Substitutions in a nanobody against a DUF3293 domain-containing protein

The target was a DUF3293 domain-containing protein from Leptospira ognonensis.

Target sequence: MADIKSYYLATNYKVAVFTLPIRIGQIHPELEALLLSYGHTQWCYLTSWNPRSQWQELETNQSRNKELLSMIEETPSYKVFPGVGESPDGDWSEESFLILGMDEKAGYRLAVKFEQNAFVCGEKGSVAKLVMTELS

Starting nanobody, numbered sequentially along the chain: QVQLVESGGGLVQAGGSLRLSCAASGFTGIPSLMYWYRQAPGKEREWVAAIFTSGSLQEYADSVKGRFTISRDNAKNTVYLQMNSLKPEDTAVYYCYVNFGGKYWGQGTQVTVSA

Every structure and outcome here reflects a computed view of the interface, and none was measured in a laboratory.

1. The first mutant carried I30->S and P31->S in the binder's CDR1. The starting design had no reliable placement on the target, so neither old residue had assignable contacts. The mutant was predicted to bind better and was kept as the best design so far. Neither serine held a steady contact, leaving the gain unexplained by direct interactions; a change in the loop's shape or flexibility was one possibility.

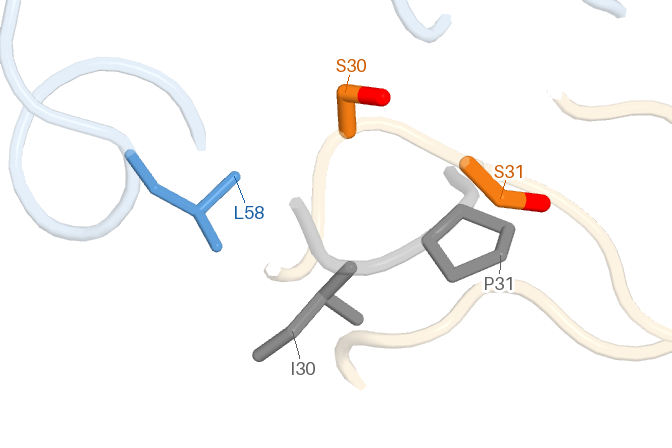
I30->S and P31->S near target L58, with old side chains in gray, new ones in orange and target residues in blue. Here and below, any dashes link polar atoms that lie close in one sampled model; the text goes by what most predictions agree on, which may be fewer bonds.

2. L33->I in CDR1 was paired with F52->Y in CDR2. Binder L33 had rested against target P82, G83 and V84, and binder F52 against target P82, E95 and F97. In the prediction, the pair seemed to hurt binding badly, and it was dropped. The nanobody could no longer be placed with confidence. Branching near the backbone or an added hydroxyl may have fitted poorly around target P82.

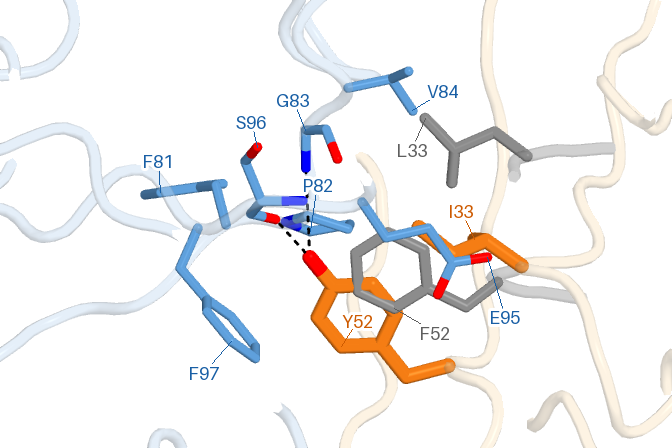
L33->I and F52->Y with target P82, G83, V84, E95 and F97.

3. T53->S in CDR2 came with N99->S in CDR3. The old threonine had formed a hydrogen bond to target E95, and the asparagine to target E86. The predicted call was greatly enhanced binding, and both substitutions joined the best design so far. Binder S53 bonded to target Q62 and E95, with a backbone hydrogen bond to E95 as well. Binder S99 kept the bond to target E86, and binder S56 now lay against target K66. Smaller polar side chains plausibly let the loops settle closer, though neither substitution could be credited alone.

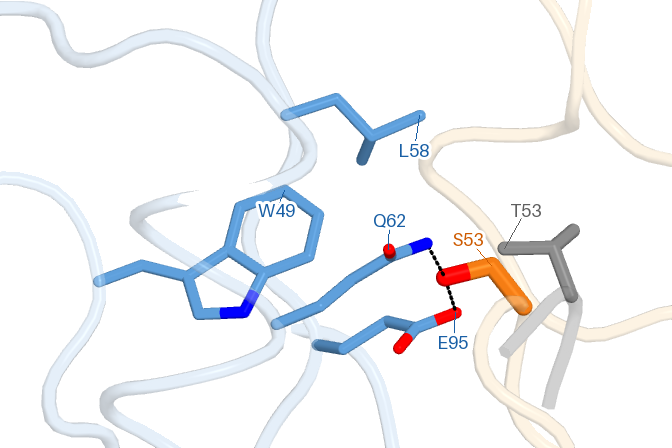
T53->S with target W49, L58, Q62 and E95.

4. S54->T and L57->F both enlarged CDR2 residues. The serine had touched target Q62, while the leucine had covered a hydrophobic patch of target L69, P82 and F97. Following these substitutions, predicted binding was sharply reduced, and they were discarded. The threonine still met Q62, the phenylalanine additionally reached target V80 and F81, and binder S99 gained a hydrogen bond to target K14. The contacts did not explain the loss, a reminder that touching more residues need not mean fitting better.

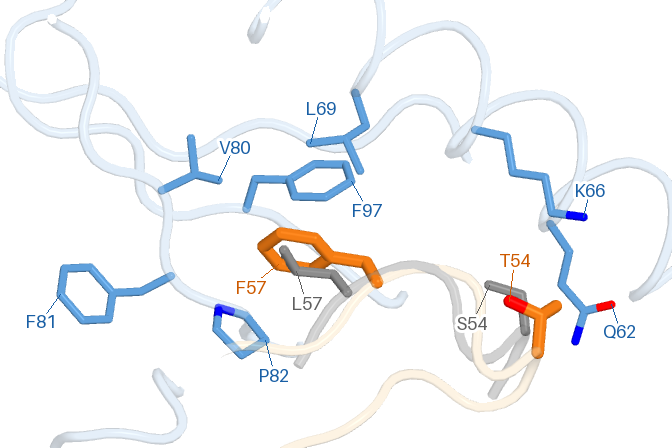
S54->T and L57->F with target Q62, L69, V80, F81, P82 and F97.

5. S31->L replaced a CDR1 serine that had only grazed target W49, L58 and E95, and F52->L replaced the ring lying on target P82, E95 and F97. Relative to the best design so far, this made a much poorer predicted binder, which was set aside. Binder L31 found no lasting contact, while binder L52 kept the ring's partners. Leucine may have filled that space less well, or position 31 may have tolerated bulk poorly.

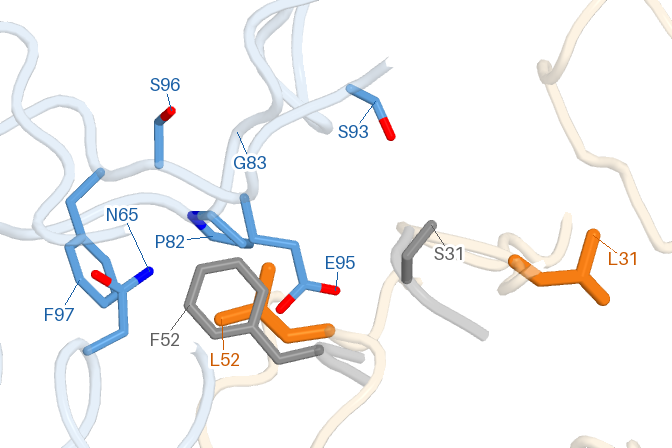
S31->L and F52->L with target P82, S93, E95 and F97.

6. L33->Y was combined with S56->T in CDR2. The leucine had contacted target P82 and G83, with a backbone hydrogen bond to target E95, and the serine had touched target K66. The mutant was expected to bind far more weakly than the best design so far and was not kept. The tyrosine lay along target P82, G83 and V84 and bonded to the P82 backbone, but the E95 bond disappeared and the threonine had no steady partner. Binder Y35 lost target A16, and binder E59 gave up its salt bridge to target K79 while gaining contact with target V17. These wider changes suggested that the added bulk had shifted the binder.

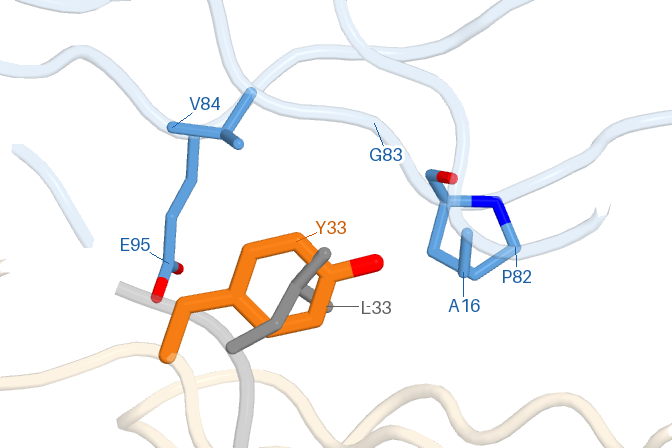
L33->Y with target A16, P82, G83, V84 and E95.

7. L33->A and Y35->G trimmed CDR1, where the leucine had engaged target P82, G83 and E95 and the tyrosine had leaned on target A16. This mutant was predicted to bind much worse and was dropped. Neither small residue stayed in touch with the target, although binder F100 now met target V15, A16 and P82. That rearrangement apparently could not replace the lost packing.

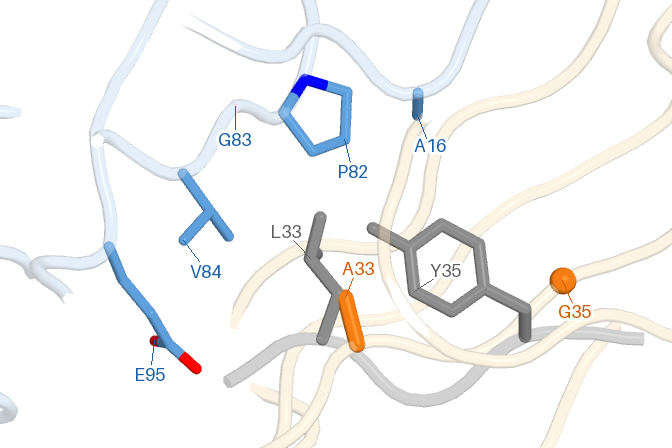
L33->A and Y35->G with target A16, P82, G83, V84 and E95.

8. S30->I restored the starting residue where serine had brushed target L58 and Q62, and F52->M replaced the ring beside target P82, E95 and F97. The pair seemed to matter little for predicted binding, so the best design so far stood. The isoleucine just skimmed L58. The methionine retained the ring's partners and added target S96, while binder L57 picked up target F81. A long, flexible hydrophobic chain appeared able to stand in for phenylalanine.

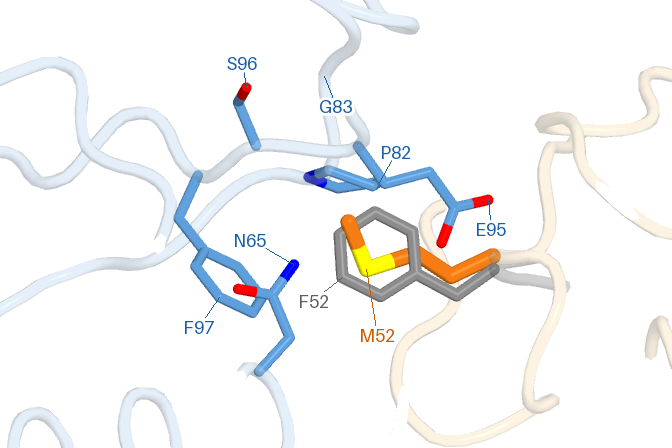
F52->M with target P82, E95, S96 and F97.

9. L33->D put a charge in place of the leucine next to target P82, G83 and E95, and S54->W put a large ring in place of the serine next to target Q62. The predicted call was severely reduced binding, and neither substitution was retained. No dependable binding arrangement emerged. Aspartate may have been repelled by target E95 or costly to bury, and tryptophan may have lacked room.

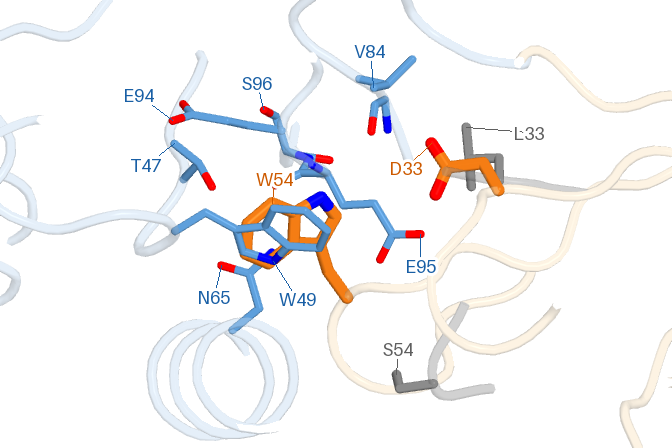
L33->D and S54->W laid onto the earlier design's pose, with target W49, N65, G83, V84 and E95.

10. S32->N and L33->H altered neighbors in CDR1. The serine had lightly touched target V84, S93 and E95, and the leucine had sat against target P82 and G83. After these substitutions, modelled binding was greatly reduced, and the mutant was discarded. The asparagine formed a hydrogen bond to S93. The histidine kept the backbone bond to E95 but rested on V84 and E95 instead, and the salt bridge from binder E59 to target K79 was lost. The new contacts probably did not make up for those surrendered.

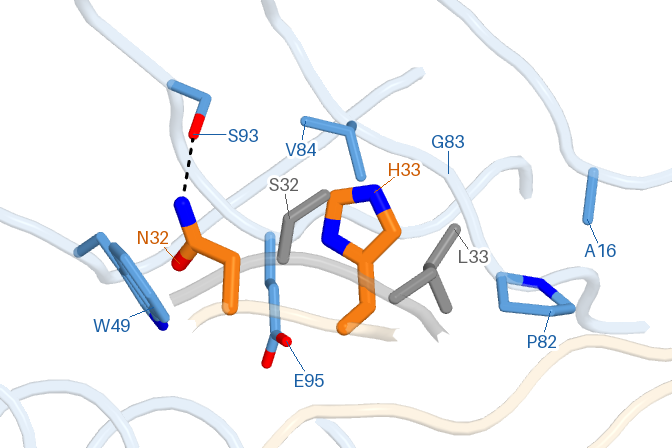
S32->N and L33->H with target P82, G83, V84, S93 and E95.

11. F52->M was paired with L57->H. Both old residues had touched target P82 and F97, the phenylalanine also reaching target E95 and the leucine target L69. Against the best design so far, the result was a far poorer predicted binder and was not carried forward. The methionine preserved its position's contacts, whereas the histidine held only P82. Since methionine had been tolerated in mutant 8, a polar ring on the hydrophobic patch was the likelier cause, though it was not tested alone.

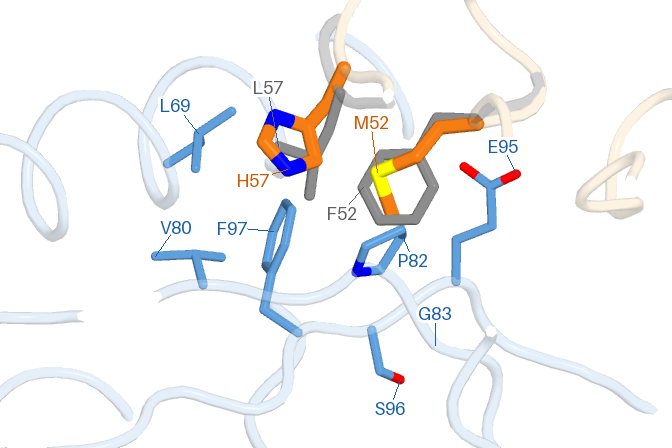
F52->M and L57->H with target L69, P82, E95 and F97.

12. L33->N and S53->N introduced amides where leucine had engaged target P82, G83 and E95 and serine had hydrogen-bonded to target Q62 and E95. This mutant was expected to bind much more weakly than the best design so far and was rejected. Its position on the target became uncertain. Lost hydrophobic packing at position 33, crowded hydrogen bonds at position 53, or both could have been responsible.

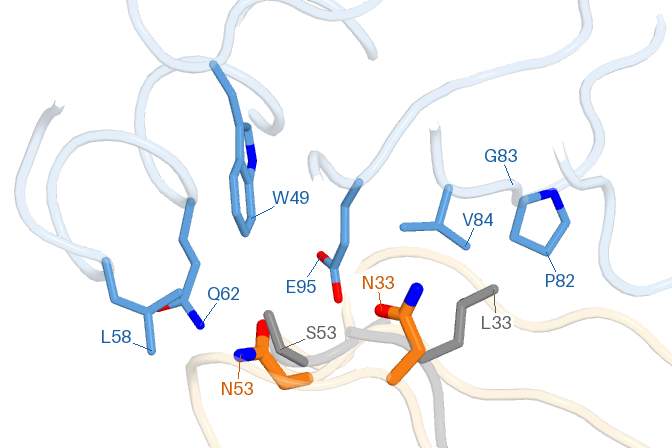
L33->N and S53->N laid onto the earlier design's pose, with target Q62, P82, G83 and E95.

13. S30->D accompanied F52->M. The serine had made only glancing contact with target L58 and Q62, and the phenylalanine had rested on target P82, E95 and F97. The prediction showed no real gain or loss, and the best design so far was unchanged. Binder D30 made a backbone hydrogen bond to target Q62, and the methionine again kept the ring's partners. Together with mutant 8, this suggested that position 30 lay at a tolerant edge of the interface.

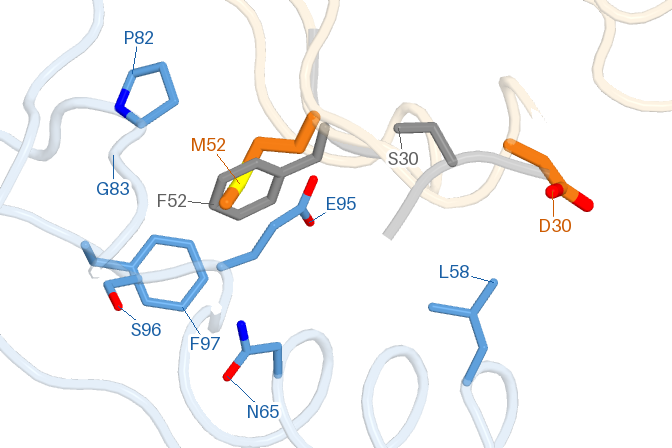
S30->D and F52->M with target L58, P82, E95 and F97.

14. S54->I and S56->P replaced the CDR2 serines that had touched target Q62 and K66, respectively. The pair appeared to hurt computed binding severely and was dropped. The isoleucine spread across target Q62, N65 and K66, the proline had no stable contact, and the backbones of binder G102 and target G90 formed a hydrogen bond. The contacts gave no clear explanation, but a branched side chain or a rigid proline may have strained the loop.

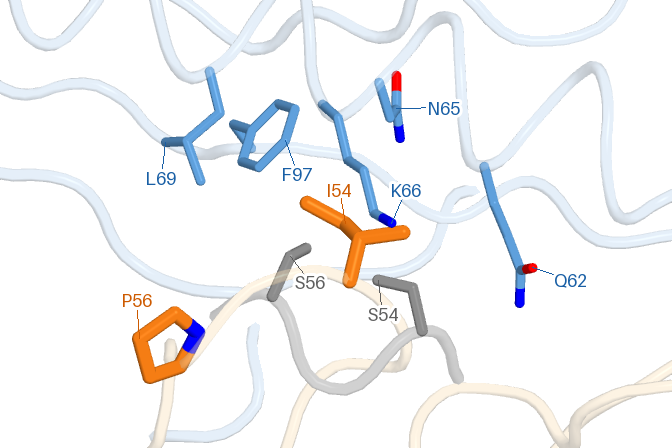
S54->I and S56->P with target Q62, N65, K66, L69 and F97.

15. F52->Y and S53->W enlarged adjacent CDR2 residues. The phenylalanine had lain against target P82, E95 and F97, and the serine had bonded to target Q62 and E95. The predicted call was a large reduction in binding, and the mutant was set aside. No convincing placement was found. Tryptophan probably could not reproduce serine's close hydrogen bonds, but tyrosine had also been present when mutant 2 lost its placement, so either could have contributed.

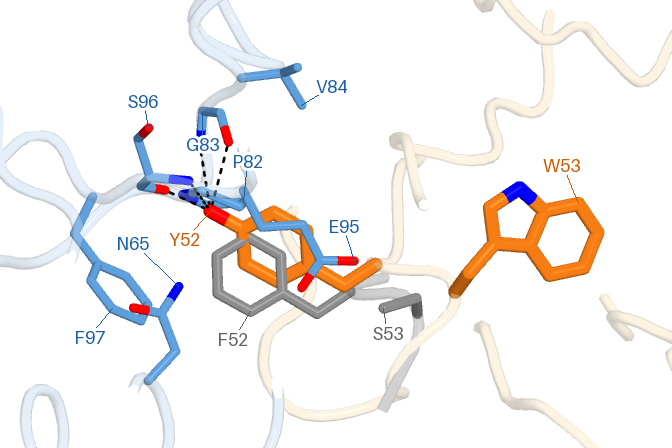
F52->Y and S53->W laid onto the earlier design's pose, with target N65, P82, E95 and F97.

The best design overall was mutant 3, which carried I30->S, P31->S, T53->S and N99->S. It had a confidently modelled interface and was predicted to bind far better than the start.

Final sequence: QVQLVESGGGLVQAGGSLRLSCAASGFTGSSSLMYWYRQAPGKEREWVAAIFSSGSLQEYADSVKGRFTISRDNAKNTVYLQMNSLKPEDTAVYYCYVSFGGKYWGQGTQVTVSA

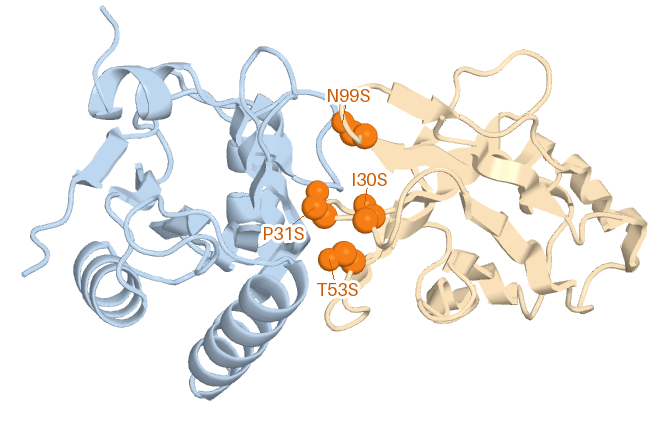
The whole final complex, with the target in pale blue, the binder in pale orange and side chains that differ from the start as orange spheres.

The predictions favored a hydrophobic center of binder L33, F52 and L57 gathered around target P82 and extending to target G83, L69 and F97. Leucine was preferred at 33 and 57, while 52 accepted phenylalanine or methionine. Beside this center, the aromatic binder residues Y35 and W47 covered target A16, with W47 also reaching target V17.

Around it, the predictions favored small polar residues: binder S53 bonding to target Q62 and E95, binder S99 bonding to target E86, and binder S54 and S56 fitting against target Q62 and K66. Acidic binder E59 paired with target K79, and binder position 30 allowed some variety.

Mutants that made 33 or 57 polar or aromatic, trimmed 33 and 35, put tyrosine or leucine at 52, or enlarged the CDR2 serines were all strongly disfavored, even when they gained contacts. Because the substitutions came in pairs, each of these preferences for a single position remained an inference.